# Edits to an antibody Fv against a Helicobacter suis protein

The target is the hydrogenase expression/formation protein of Helicobacter suis.

Target sequence: MCLAIPSKVIALKDNVAILETMGVQREASLDLMEEEVKVGDFVLLHIGFVVSKIDTADALESLKLYAQMIANMGDDA

Starting Fv, with heavy (H:) and light (L:) chains each numbered sequentially: VH: QVKLQQSGAEFVKAGASVKLSCKTSGYSFSLLPLHWVKQSPGQGLEWIGEIIIKFDETNYNQKFKGKATLTVDKSSSTAYMHLNSLTSEDSAVYYCTSIDLIPSSWGQGTTVTVSS VL: DIELTQSPLSLPVSLGDQASISCTSSQSLLDSNGMNQLHWYLQKPGQSPKLLIYTVSYRASGVPDRFSGSGSGTDFTLKISRVEAADLGIYFCSQSVEKPYTFGGGTKLEIK

Predicted complex (target, then binder):
């Protein structure tokens, strides 16, 4: 099962966001977004683009569960 | 995992300047918003500012404008903080940190001791 | 600037005690998404600060569940249900709702 992992917006300038997902930073375009994105928001990324904004509480709970699943596997991948 | 390696302790006279370094290793230096924090004895932690290389952007706490200058050397993946016109109030431990990350990474700190 | 006030400044405990640390902000830490951007750090002797709790109540990776955070708006609490030697050090709250980021003055958790 392929789970979408929320990314945190850690910096913005113009239509470019710097995102952080579980320790990994990447950049993405906001050109597809219809709503305003702010630093601290959680978003979904698709092939270099931010495609949606996620409820912060839902994102944080999802990341908490995902971190637990990784820890229970015994090996980090 | 971002690792932040800071320069060694500095012992300087009041009125002098000092340049502290923070070498990053691991992931993408240009995408890492890098912050600096001052820890004074008895005053706790104070945010100095940040530099975001990808955006060529530097933001300072107003308290440290004119005192601190943040720069980078992309070729060595090293960030610098220049502190000028040092006084005894500048004696502190200075950290570079990726405070926006979960979990954050912090350098080991650089102690600056200013003598009269 | 948002001012964060911690209480107490020093908290002497015996190992196994429950500990409670307060952080009060000069203004609401609620962001535009309805989340309070209040975080807790522990600085053990001789070490850099380390993130314990982010966004009020979320434990950072590797932080045991005897650490819990609560609160909203301007009043926040960190609780340690059973203090261990590894928990000793200085606790800081911090806010990231607006720049400059600010920190509480610290609470030193120490042995009686």
């Amino acid at each position: 099962m392929c789970l979408a992992i929320p990314s945190k917006v850690i910096a913005l300038k113009d239509n470019v966001a710097i995102l952080e997902t579980m320790g990994v930073q990447r950049e993405a375009s906001l050109d597809l977004m219809e709503e305003e994105v702010k630093v601290g928001d959680f978003v979904l990324l698709h092939i270099g683009f931010v495609v949606s904004k996620i409820d912060t509480a839902d994102a944080l709970e999802s990341l908490k569960l995902y971190a637990q699943m990784i820890a229970n596997m015994g090996d980090d991948a | 995992q971002v690792k932040l390696q800071q320069s060694g302790a500095e012992f300087v006279k009041a009125g002098a300047s000092v340049k502290l370094s923070c070498k990053t290793s691991g992931y993408s230096f240009s995408l890492l918003p890098l912050h600096w924090v001052k820890q004074s004895p008895g005053q706790g932690l104070e945010w100095i500012g940040e530099i975001i290389i990808k955006f060529d952007e530097t933001n300072y706490n107003q308290k440290f404008k004119g005192k601190a200058t943040l720069t980078v050397d992309k070729s060595s993946s090293t960030a610098y903080m220049h502190l000028n016109s040092l006084t005894s109030e500048d004696s502190a431990v200075y950290y570079c940190t990726s405070i926006d990350l979960i979990p954050s990474s912090w350098g080991q700190g650089t102690t600056v001791t200013v003598s009269s | 600037d948002i001012e964060l006030t911690q209480s107490p400044l020093s908290l002497p405990v015996s190992l196994g005690d429950q500990a409670s640390i307060s952080c009060t902000s000069s203004q609401s830490l609620l962001d535009s998404n309805g989340m309070n951007q209040l975080h807790w750090y522990l600085q053990k002797p001789g070490q850099s600060p380390k993130l314990l709790i982010y966004t009020v109540s979320y434990r950072a990776s590797g932080v045991p569940d005897r650490f819990s955070g609560s609160g909203s708006g301007t009043d926040f609490t960190l609780k340690i249900s059973r203090v261990e030697a590894a928990d000793l050090g200085i606790y800081f709250c911090s806010q990231s709702v607006e720049k400059p980021y600010t920190f509480g003055g610290g609470t030193k958790l120490e042995i009686k």

All structures and binding outcomes here are computed predictions, not measurements.

## H:F55Y and L:S32Y

With H:F55Y and L:S32Y, computed binding goes down relative to the starting design, which remains the template, the best design so far. H:Phe55 in CDR-H2 lies against target Ala11, Leu12, Lys13, Val16 and Ile18, a largely hydrophobic strand surface, while L:Ser32 grazes target Lys38. The variant cannot be placed reliably, so its contacts are unknown.

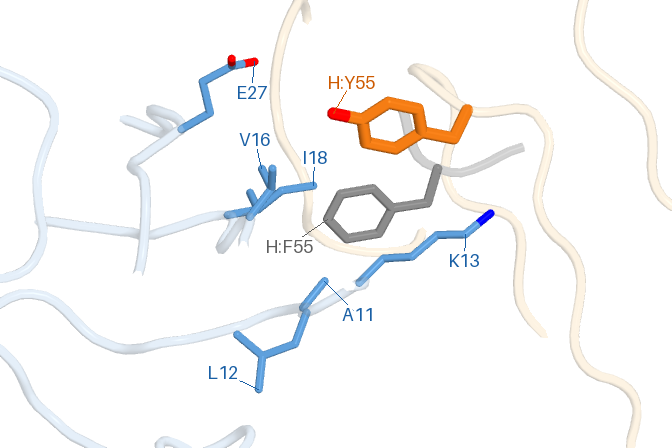
H:F55Y overlaid on the template pose, with the old side chain gray, the new one orange and target residues, including Ala11, Val16 and Ile18, blue. Each close-up shows one of several predicted models, with close polar atoms joined by dashes; only those that persist from model to model count as bonds in the text.

## H:L31D and L:Y58L

The variant carrying H:L31D and L:Y58L ranks lower and is dropped. In the template, H:Leu31 in CDR-H1 contacts target Ile18 and Gln25 to Glu27, and L:Tyr58 in CDR-L2 rests on target Leu60 and hydrogen-bonds to Glu61. The new binding mode is uncertain, but aspartate could repel Glu27, and a leucine side chain cannot make the tyrosine's hydrogen bond.

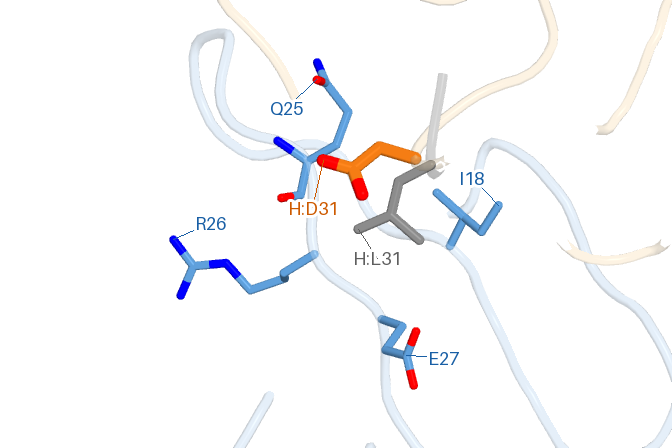
H:L31D on the template pose, beside target Ile18 and Gln25 to Glu27.

## H:Y27S and H:L32N

H:Y27S with H:L32N leaves computed binding about level, and the template stands. Neither H:Tyr27 nor its replacement holds a steady contact, and H:Asn32 brushes target Gln25 as the leucine does. Both positions appear peripheral in this pose. Elsewhere, H:Ile52 gains contact with target Ala11.

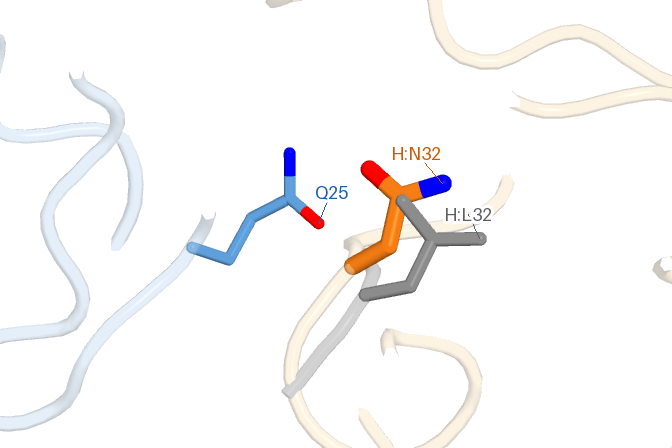
H:L32N beside target Gln25.

## H:F55L and H:D100M

Combining H:F55L and H:D100M ranks worse, and neither is kept. H:Asp100 in CDR-H3 contacts target Ile10 and makes a backbone hydrogen bond to Lys8. No dependable pose emerges for the variant. Leucine may cover the hydrophobic patch less fully than H:Phe55, or methionine may fit poorly in place of the short, polar aspartate.

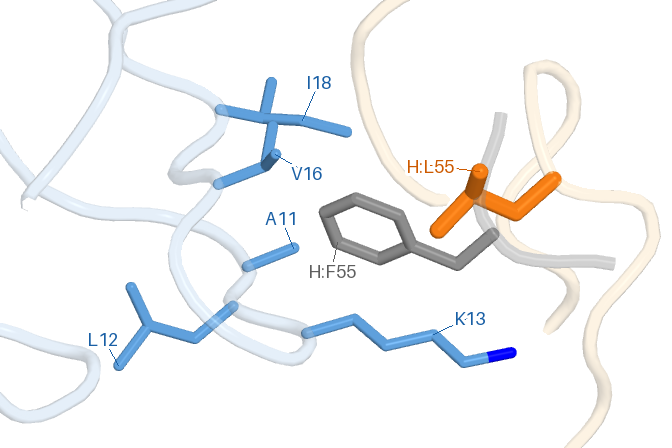
H:F55L on the template pose, with target Ala11 to Lys13, Val16 and Ile18.

## H:F55Y

On its own, H:F55Y ranks lower and is discarded. Tyrosine adds only a hydroxyl, yet the Fv's position becomes uncertain. The surface around target Val16 and Ile18 may lack room or a polar partner for that group. This edit could be enough to explain the first variant's decline.

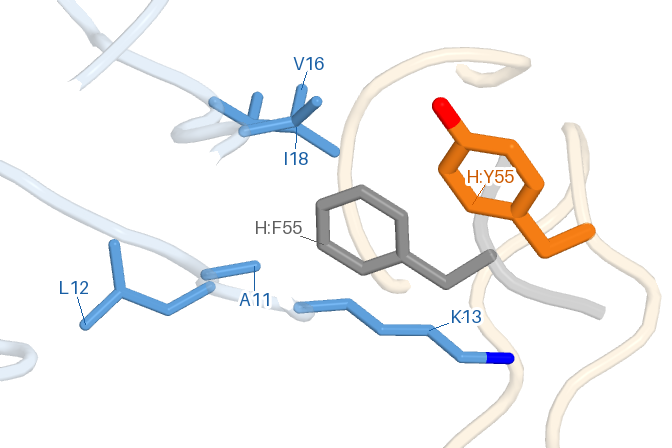
H:F55Y on the template pose, against target Ala11 to Lys13, Val16 and Ile18.

## H:P33V and L:S32D

Computed binding goes up with H:P33V and L:S32D, and both enter the template. L:Asp32 in CDR-L1 turns a glancing contact with target Lys38 into a salt bridge. H:Val33 only skims target Ile10 and Ala11, whereas proline sits against Ile10. H:Glu57 also gains a salt bridge to target Lys13, as H:Phe55 loses its backbone hydrogen bond to that residue. Charge pairing plausibly helps, although neither edit is tested alone.

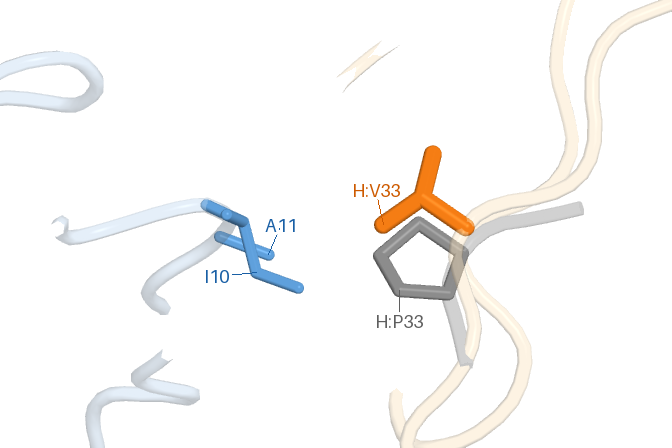
H:P33V near target Ile10 and Ala11.

## H:L31E and L:Y58G

H:L31E with L:Y58G ranks far worse, leaving the template unchanged. H:Leu31 there contacts target Gln25 and Arg26, and L:Tyr58 engages target Leu60 and Glu61. The variant's contacts cannot be assigned with confidence. Glutamate may be repelled by nearby target Glu27, while glycine removes both the ring and the hydroxyl that meet the helix.

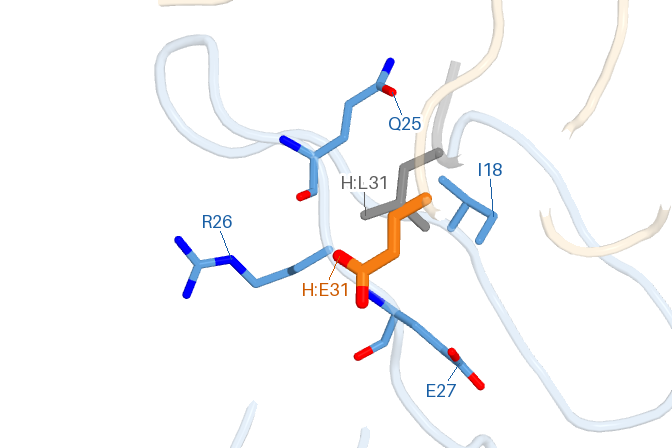
H:L31E with target Ile18 and Gln25 to Glu27.

## H:S30F, H:I102Y and L:Y58R

Together, H:S30F, H:I102Y and L:Y58R rank lower and are set aside. L:Arg58 keeps contact with target Leu60 but loses the hydrogen bond to Glu61, forming no salt bridge despite its complementary charge. L:Thr55 also loses its packing against Leu60. H:Phe30, like serine, finds no steady partner, and H:Tyr102, like isoleucine, just reaches target Glu20 and Gly23. The losses along the helix are therefore a possible cause.

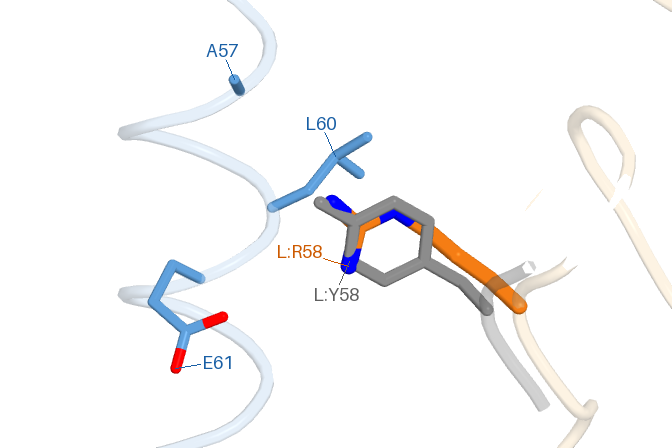
L:Y58R beside target Ala57, Leu60 and Glu61.

## H:Y27S and H:D100N

The H:Y27S and H:D100N variant ranks higher and becomes the template. H:Tyr27, which by now lies against target Val24 and Gln25, gives way to a serine that hydrogen-bonds to Gln25. H:Asn100 keeps the backbone hydrogen bond to target Lys8 but leaves Ile10, and H:Leu101 leaves target Gln25. Removing a negative charge from a loop near target Glu20 may help. However, H:Y27S has different contacts than in its earlier appearance, so either edit could contribute.

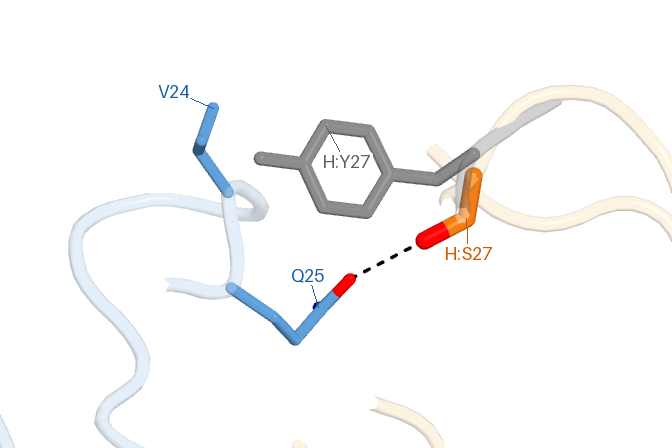
H:Y27S next to target Val24 and Gln25.

## H:S27R and H:L31K

With H:S27R and H:L31K, computed binding goes down sharply, and both are rejected. H:Arg27 loses the serine's hydrogen bond to target Gln25, while H:Lys31 retains the leucine's contacts with target Gln25 and Arg26. H:Leu32, H:Val33 and H:Leu101 even gain packing, so contacts alone do not explain the size of the drop. Added positive charge near target Arg26 may be unfavorable.

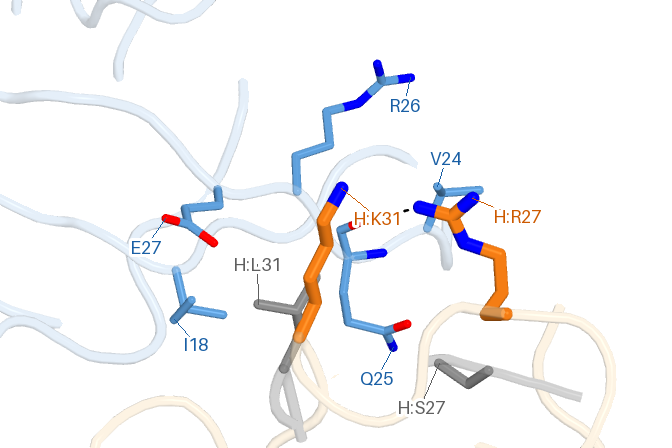
H:L31K and H:S27R with target Ile18 and Val24 to Glu27.

## H:L31A

The single edit H:L31A ranks better and is carried forward. Alanine keeps contact with target Arg26 but releases Gln25, which now meets H:Leu32 and forms a backbone hydrogen bond with H:Val33. That valine also settles against target Ile10. The smaller side chain seems to let CDR-H1 seat more favorably, outweighing the loss of polar links from H:Ser27, L:Asp32 and L:Asn33 to target Gln25, Lys38 and Thr56, respectively.

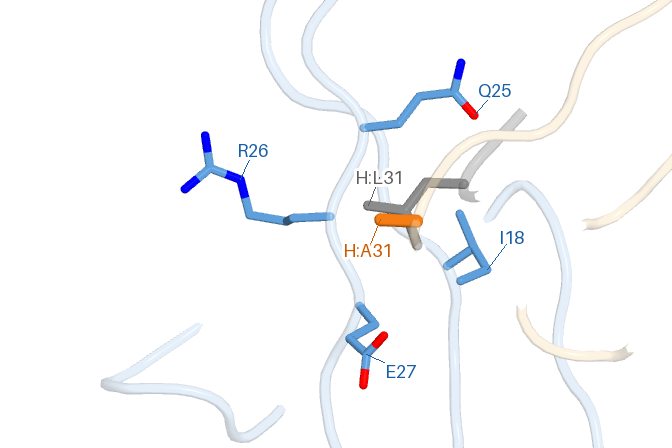
H:L31A beside target Ile18 and Gln25 to Glu27.

## H:L32Y and H:F55M

Pairing H:L32Y with H:F55M ranks far lower, so the template stays. The edits replace the leucine against target Gln25 and the ring on the hydrophobic patch, and the resulting pose is unreliable. Tyrosine may crowd CDR-H1, and flexible methionine may substitute poorly for a flat, rigid ring.

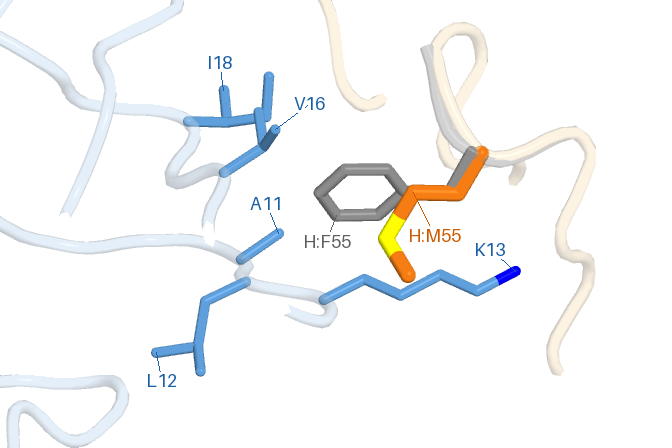
H:F55M on the template pose, with target Ala11 to Lys13, Val16 and Ile18.

## H:A31N, H:K54L and H:P103Y

H:A31N, H:K54L and H:P103Y send computed binding up, and all join the template. H:Asn31 adds target Gln25 to alanine's Arg26 contact without introducing charge. H:Leu54 keeps lysine's packing against target Ile18 and Glu27 but gives up the Glu27 salt bridge. Where proline contacts target Met22, H:Tyr103 also reaches Gly23 and makes a backbone hydrogen bond to Glu20.

Nearby, H:Ile102 gains contact with target Lys8 and Phe42, and H:Asn100 regains its backbone hydrogen bond to Lys8. H:Leu101 and H:Ile102 lose their links to target Gly23. This shift in CDR-H3 may underlie the gain, but no edit is isolated.

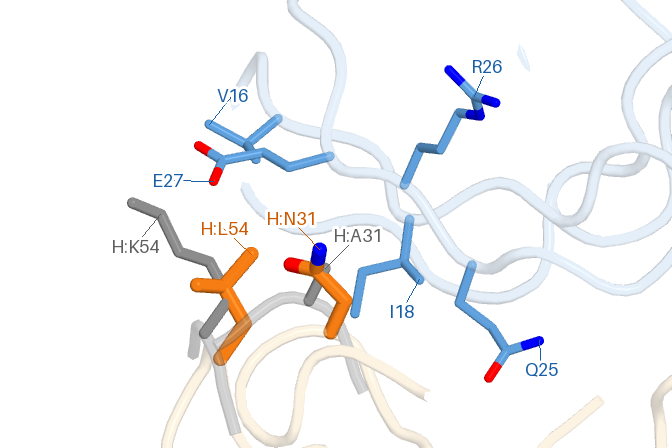
H:K54L and H:A31N with target Val16, Ile18 and Gln25 to Glu27.

## H:S27A, H:F55H and L:T55I

The variant with H:S27A, H:F55H and L:T55I ranks far worse and is not retained. Its placement is unresolved. In the template, H:Ser27 and L:Thr55 only graze target Gln25 and Leu60, respectively, whereas H:Phe55 covers the hydrophobic patch. The smaller, more polar histidine is thus the likeliest cause, though the other edits may contribute.

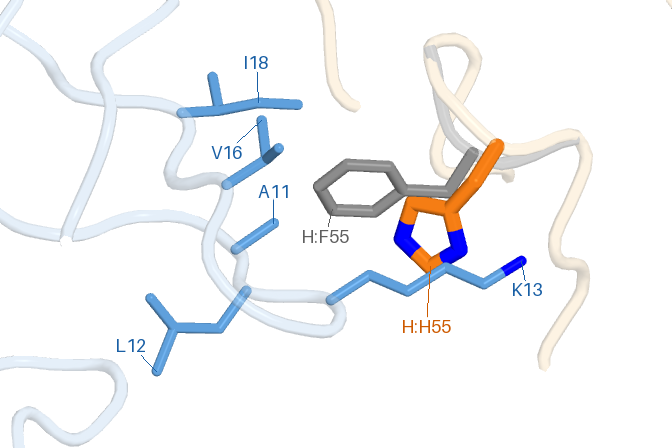
H:F55H on the template pose, near target Ala11 to Lys13, Val16 and Ile18.

## H:N31L and H:I102T

Computed binding goes down with H:N31L and H:I102T, and neither is adopted. H:Leu31 reaches target Glu27 as well as Gln25 and Arg26, but H:Leu32 and H:Val33 lose their packing, reversing gains seen with H:L31A. H:Thr102 loses isoleucine's contacts with target Lys8 and Phe42 and its backbone hydrogen bond to Glu20. H:Asn100 trades its bond to target Lys8 for contact with Glu20. Either loop could account for the decline.

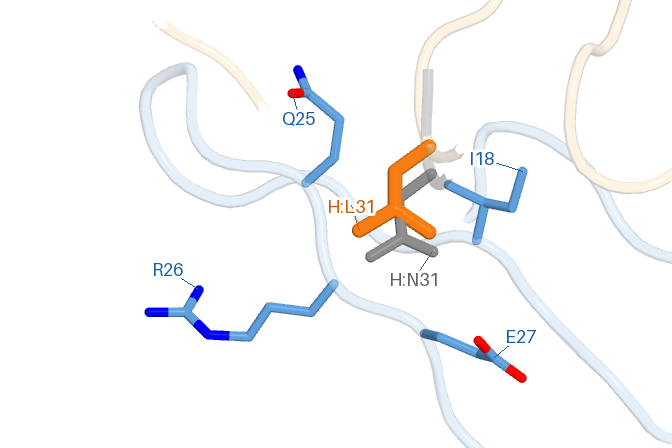
H:N31L against target Ile18 and Gln25 to Glu27.

## The resulting design

The best design carries H:Y27S, H:L31N, H:P33V, H:K54L, H:D100N, H:P103Y and L:S32D. It ranks far better than the start, and its interface is predicted with confidence.

Final sequence: VH: QVKLQQSGAEFVKAGASVKLSCKTSGSSFSNLVLHWVKQSPGQGLEWIGEIIILFDETNYNQKFKGKATLTVDKSSSTAYMHLNSLTSEDSAVYYCTSINLIYSSWGQGTTVTVSS VL: DIELTQSPLSLPVSLGDQASISCTSSQSLLDDNGMNQLHWYLQKPGQSPKLLIYTVSYRASGVPDRFSGSGSGTDFTLKISRVEAADLGIYFCSQSVEKPYTFGGGTKLEIK

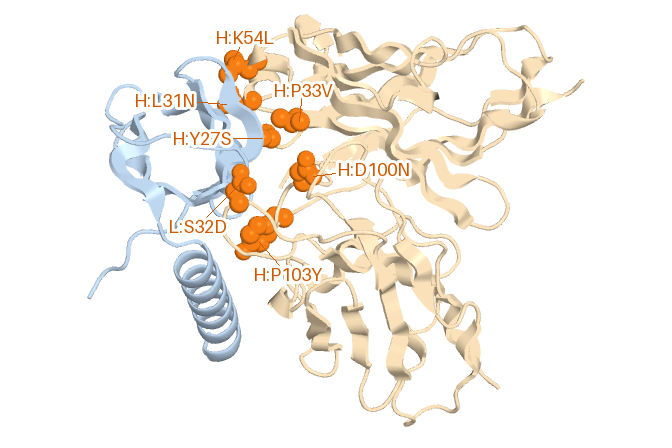
The final complex, with the target pale blue, the Fv pale orange and side chains that differ from the start as orange spheres.

## What the predictions favor

On the target's strands, the predictions favor H:Phe55 over the patch around Ala11, Val16 and Ile18. Tyrosine ranks lower on its own, as do combinations containing leucine, methionine or histidine there. Neighboring H:Leu54 suggests that packing can suffice without a salt bridge to target Glu27.

Beside target Gln25 and Arg26, they favor a small neutral residue, H:Ala31 or H:Asn31, which appears to let H:Leu32 and H:Val33 pack. Charge of either sign is best avoided there, although it is tested only alongside other edits.

In CDR-H3, the preferred combination is neutral, polar H:Asn100 at target Lys8, hydrophobic H:Leu101 and H:Ile102 at target Ile10 and Phe42, and aromatic H:Tyr103 at target Met22, supported by backbone hydrogen bonds to Lys8 and Glu20.

In the light chain, the predictions favor acidic L:Asp32 opposite target Lys38, with L:Asn33 hydrogen-bonding to target Asp41 and Thr56. L:Tyr58 supplies both packing and a hydrogen bond to the target helix at Leu60 and Glu61, and every combination that replaces it ranks lower.